User: The target is a DUF2326 domain-containing protein from Gammaproteobacteria.

Target sequence: MSKEELEFEKSQVINKIKKNRDFIVNNSEIYNSIKNFFKDFVSIVLNKNGLITTEVNREGNLDFHAGIIDNSGSYTSESDGHSYKKILCIGYDISILLTYSSSKFIRFLYHDGGLETLDDRKKIEFLNYVRSVPLSYGTQYILTLIDSDLPNGFTFKDEEVIRVLHDDGQDGLLFNMPPW

Starting minibinder: GKRKRIFMQFNPDIEESEMIINIEKKNKDREKILKALKEIFEEKGYDAEFVSKKSFEGEIVKLYLGIKKRS

All structures and binding effects here are inferred by computation, not observed in experiments.

The first mutant is F7Y+S17M. Binder F7 pairs backbones with target L143 and rests against L145, L150, F156 and V161, while binder S17 hydrogen-bonds to target R107's backbone and touches F108. How does the mutant compare with the starting design, our reference?

Advisor: It is predicted to bind comparably, so the reference stays. Y7 keeps the backbone bond but lies against target I142 and I162, and M17 touches target R107 and F108 without the hydrogen bond. Gains and losses may cancel.

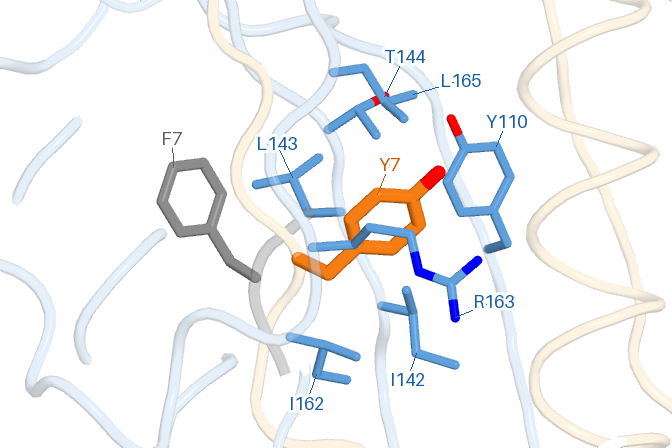
F7Y near target I142, L143 and I162, with the old side chain gray, the new one orange and target residues blue. The close-ups each come from a single predicted structure, whose polar contacts are dashed; the text follows the consensus of the predictions, so the two can differ.

User: Binder E18, in the second strand, only grazes target I106, R107 and F108. Would E18Y be a step backward?

Advisor: No, it is a large predicted step forward and becomes the reference. Y18 touches target V13 and forms backbone hydrogen bonds with F105, R107 and F108. Tyrosine favors strands more than glutamate does, which may help this stretch pair with the target.

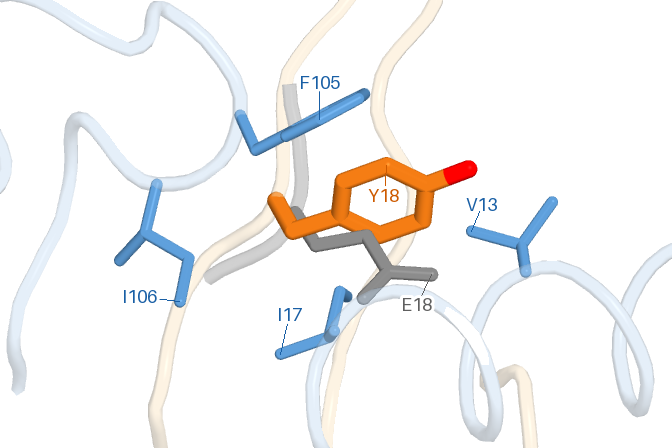
E18Y near target V13, F105 and I106, with the old binder overlaid on the new pose.

User: Binder I6 contacts target T144, R163 and L165 and pairs backbones with I162 and R163. Binder Y64 has no lasting target contact. Would you keep I6V+Y64F or drop it?

Advisor: Either way; predicted binding doesn't shift, and the reference stands. V6 retains the same partners, plausibly because valine is also branched and hydrophobic. F64 stays off the interface.

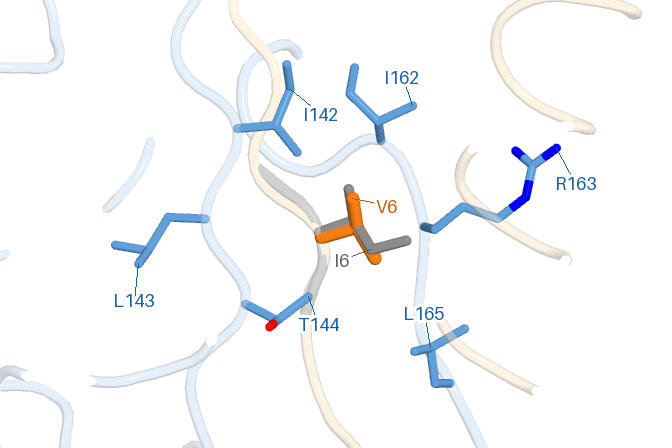
I6V beside target T144, I162, R163 and L165.

User: In a binder loop, M8 sits against target F108, I142 and I162, and I14 against F108. Is M8H+I14Y worth pursuing?

Advisor: No, it is predicted to bind worse. The binder shifts position, leaving H8 just brushing target F23 and Y14 against target F105. Polar histidine may suit methionine's hydrophobic patch poorly, but either change could be responsible.

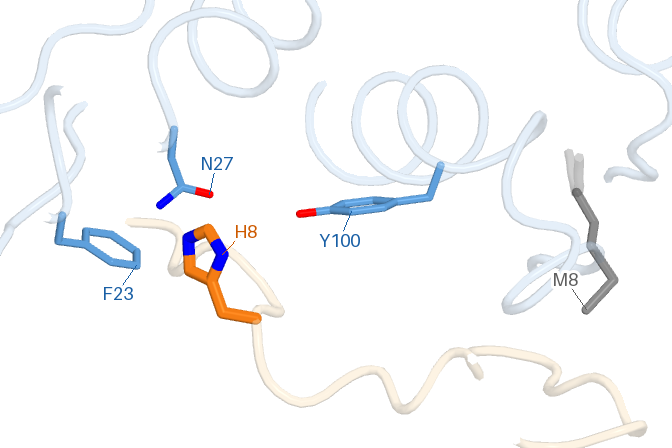
M8H near target F23, N27 and Y100, with the old binder overlaid on the new pose.

User: In the reference, binder F7 pairs with target L143 and touches F156 and V161. What does F7I do to binding?

Advisor: Nothing notable; predicted binding holds steady, and the reference is unchanged. I7 makes only glancing contact with target Y141 to L143, E160 and V161. An aromatic ring appears dispensable here.

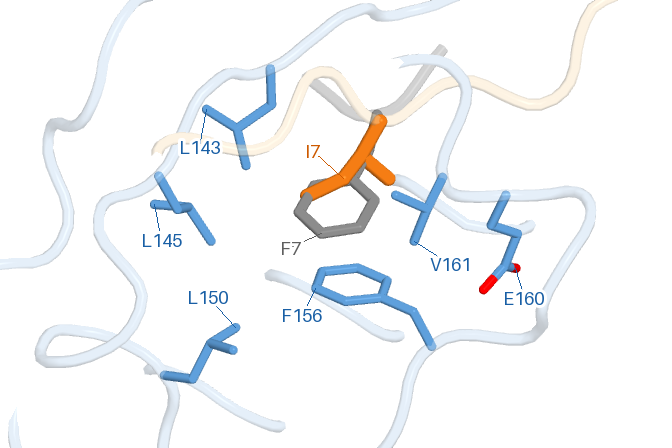
F7I among target L143, F156, E160 and V161.

User: Binder S52 lies in a loop with no consistent target contact. Following S52R, how does binding compare?

Advisor: It is predicted to be far worse than the reference. R52 finds no stable partner either. Elsewhere, backbone bonds from binder F10 to target Q140 and binder Y18 to target R107 disappear, but the contacts don't explain so large a drop.

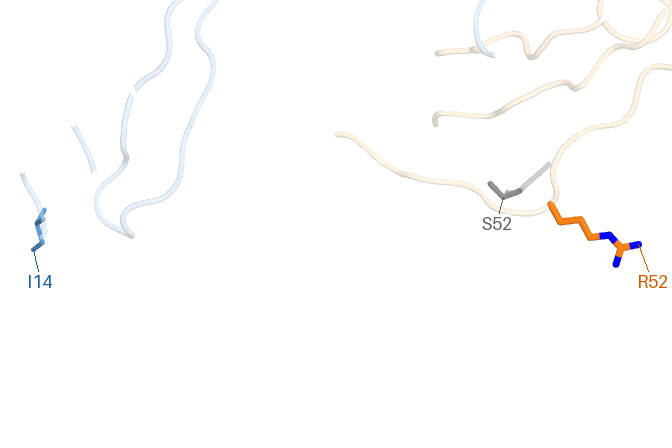
S52R shown with target I14.

User: Binder N27, also in a loop, hydrogen-bonds to target D112. Would N27D set the binder back?

Advisor: Yes, predicted binding worsens sharply. D27 puts a negative charge beside target D112. Replacing a hydrogen-bond donor with a repelling carboxylate is the likely cause.

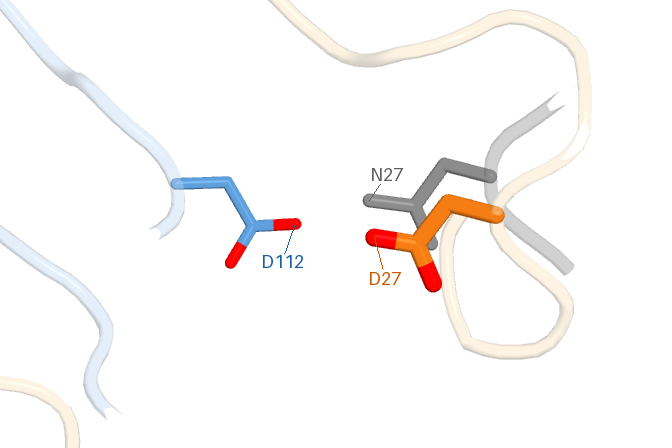
N27D next to target D112.

User: Binder R3 has a backbone bond to target D147 and touches V164 and H166. Binder S17 hydrogen-bonds to the backbones of target F105 and R107 and contacts R107 and F108. Keep or drop R3E+S17G?

Advisor: Keep it; predicted binding improves, making this the reference. E3 retains those contacts and adds a hydrogen bond to target H166, despite a like charge at nearby D147. G17 hardly touches the target, while binder I14 gains contact with target R107 and T139. Glycine may let the chain settle closer, though this mutant cannot separate the two changes.

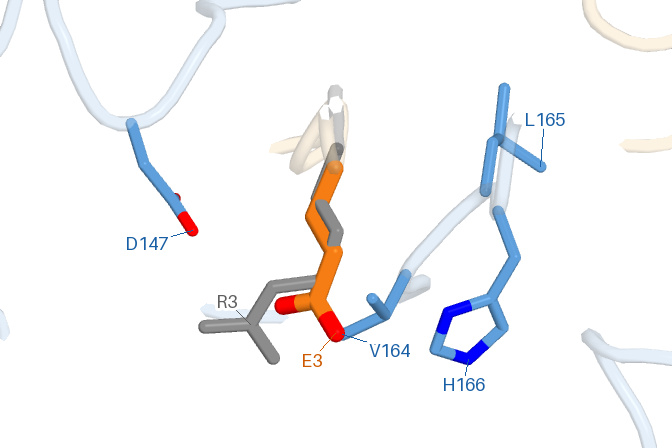
R3E near target D147, V164 and H166.

User: Binder G17 now just skims target K104, F105, R107 and F108. Is G17A worth pursuing?

Advisor: No, the model has it binding worse. A17 contacts target R107 and F108, but binder I14 loses target T139 and binder Q9 loses target R131. In this reference, glycine's flexibility or small size seems more useful than the added contact.

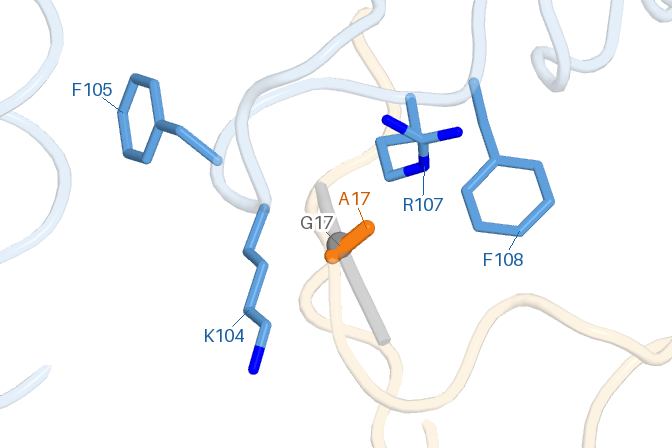
G17A beside target K104, F105, R107 and F108.

User: Binder E43, in the helix, forms a salt bridge with target R163. What does E43P do?

Advisor: It weakens predicted binding. P43 has no sustained target contact. The salt bridge is gone, but the cause may well be helix distortion, since proline lacks a backbone hydrogen-bond donor.

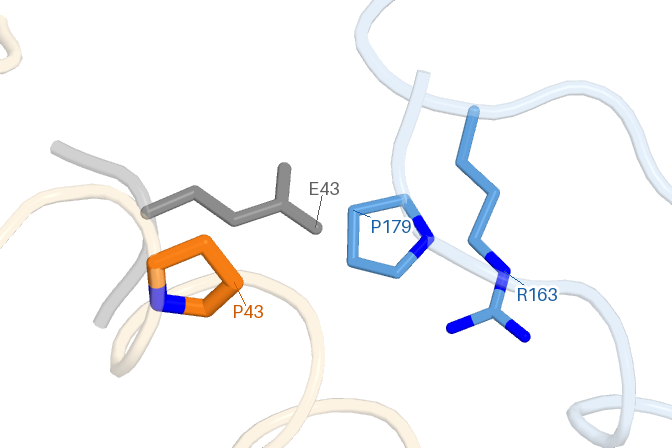
E43P shown with target R163 and P179.

User: Binder Q9, in the loop after the first strand, touches target R131 and L135 and hydrogen-bonds to E160. How does Q9P compare with the reference?

Advisor: It is predicted to bind better and becomes the new reference. P9 stays against target R131 and L135 but gives up E160. Binder N22 also trades its hydrogen bond with target D93 for one with Y110's backbone and touches H111. Proline may stiffen the loop in a favorable shape.

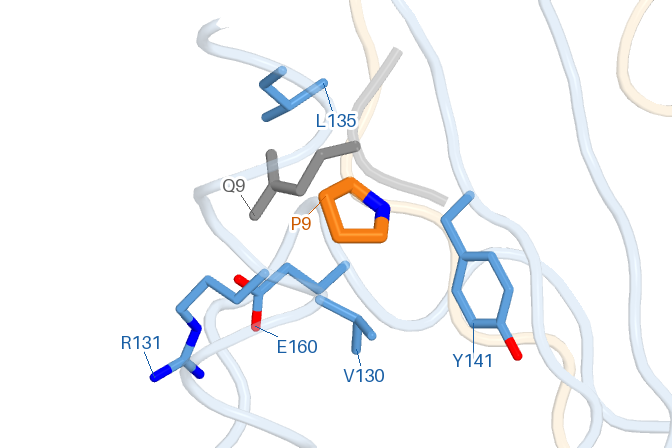
Q9P near target R131, L135 and E160.

User: Binder I6 pairs with target I162 and R163 and leans on R163 and L165. Would I6M be a step backward?

Advisor: No, the prediction is more like standing still, so I6 remains. M6 keeps the backbone pairing and contacts target I142, T144, I162 and R163. This position seems to accept hydrophobic side chains of different shapes.

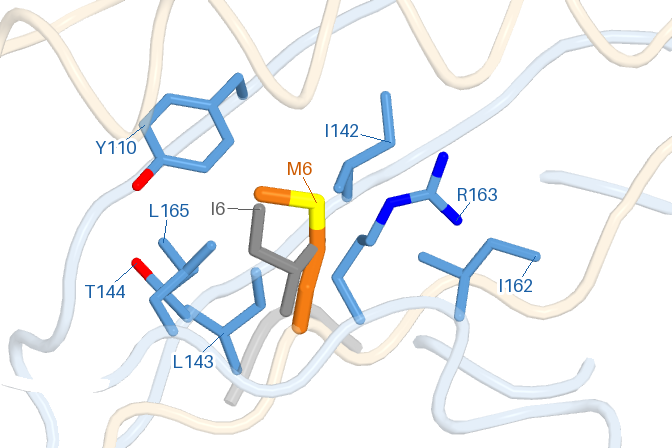
I6M among target I142, T144, I162 and R163.

User: I6K+E39N alters that same isoleucine along with binder E39, a helix residue salt-bridged to target R163. Would you keep it?

Advisor: Drop it; predicted binding suffers badly. The binder moves, with K6 now pairing backbones with target T144, touching V161 and forming a salt bridge with D147. N39 has no regular partner. A charge may be unwelcome at hydrophobic position 6, or the lost R163 bridge may matter; neither is isolated.

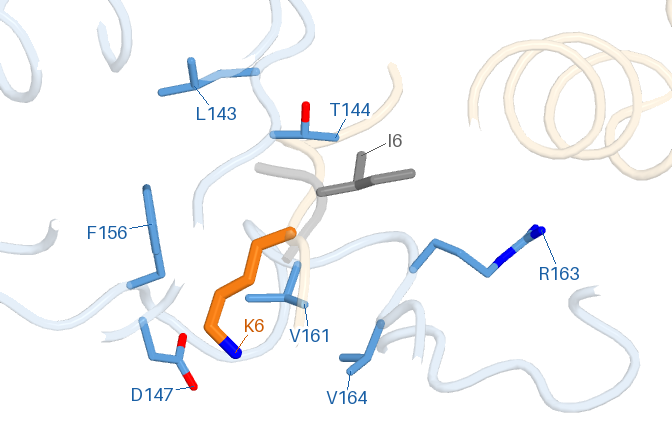
I6K near target T144, D147 and V161.

User: Binder Y18 pairs with target F105, R107 and F108, and binder M19 lies against target F108, Y110 and I142. Is Y18W+M19I worth pursuing?

Advisor: No, it is expected to bind worse. W18 still contacts target F105 but pairs only with that residue, and I19 reaches only target F108. The second strand seems less well seated, and either change might contribute.

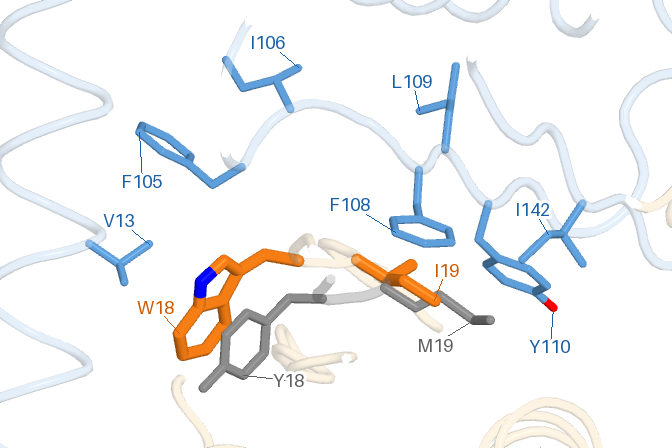
Y18W+M19I near target F105, F108, Y110 and I142.

User: Back to binder E43 and its salt bridge with target R163: what does E43I do?

Advisor: Little; predicted binding holds steady, so the reference keeps E43. I43 scarcely meets target R163. The bridge therefore looks dispensable, which suggests that proline's penalty came from disturbing the helix.

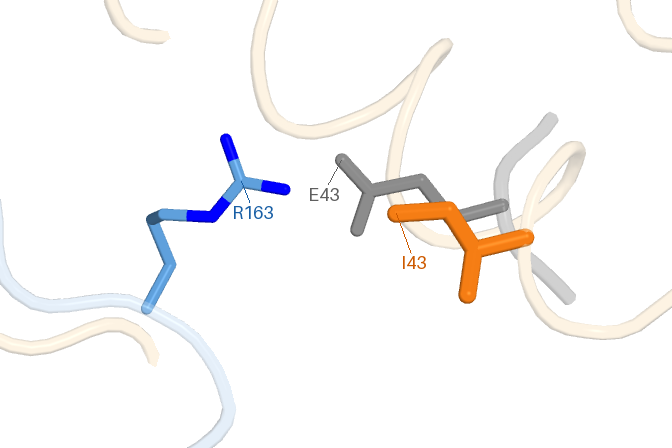
E43I beside target R163.

User: Following M19I alone, replacing the binder methionine that spans target F108, Y110 and I142, how does binding compare?

Advisor: It is predicted to be worse than the reference. I19 again touches only target F108, and binder Y18 loses its backbone bonds to target R107 and F108. Methionine's longer, flexible side chain probably fits this patch better. M19I could thus account for the double mutant's loss without Y18W.

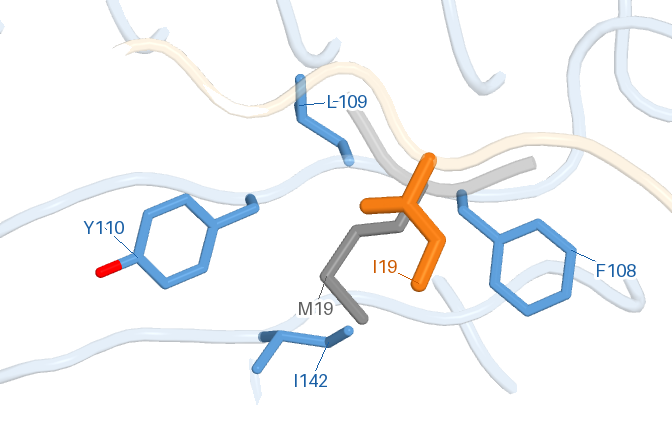
M19I near target F108, Y110 and I142.

User: Binder K54 hydrogen-bonds to target P179's backbone, and binder F56 rests on target W180. Would K54L+F56V be a step backward?

Advisor: No, predicted binding stays about level, and the reference holds. L54 lies against target P178 and W180, while V56 loses contact. Binder F50 and L63 pick up target F175 and M177, respectively, so the target's tail may accommodate several arrangements.

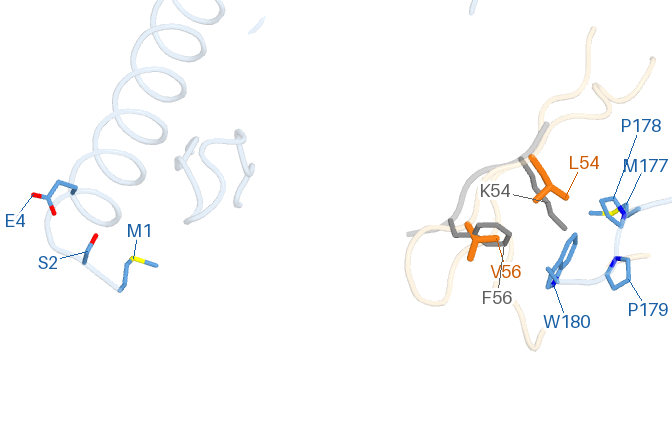
K54L+F56V near target M177, P178, P179 and W180.

User: Which design is best overall?

Advisor: The one carrying R3E+Q9P+S17G+E18Y, which is predicted to bind far better than the start, with a confidently modelled interface.

Its sequence is: GKEKRIFMPFNPDIEEGYMIINIEKKNKDREKILKALKEIFEEKGYDAEFVSKKSFEGEIVKLYLGIKKRS

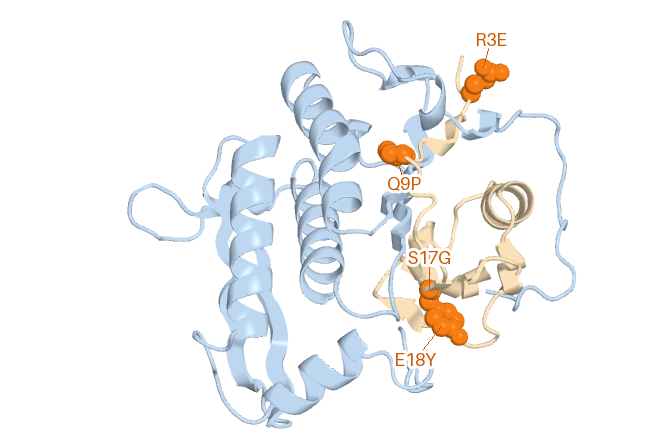
The final complex, with the target pale blue, the binder pale orange and side chains that differ from the start as orange spheres.

User: What does this target want from a binder?

Advisor: The predictions favor two binder strands that pair with the target's backbone: residues 3 to 8 along target L143 to D147 and E160 to L165, and residues 18 to 22 along target F105 to Y110.

On the binder, they favor tyrosine at 18, glycine over alanine at 17, and methionine at 19 to span target F108, Y110 and I142. Proline suits loop position 9, against target R131 and L135, and asparagine at 27 supplies a hydrogen bond to target D112. Hydrophobic residues fit at 6, 7 and 8, with latitude at 6 and 7. Glutamate at 3 is supported only alongside G17.

They disfavor a negative charge at binder position 27, proline at helix position 43, isoleucine at 19 and, for unclear reasons, arginine at 52. M8H+I14Y and I6K+E39N are also best avoided, since each displaces the binder and weakens predicted binding.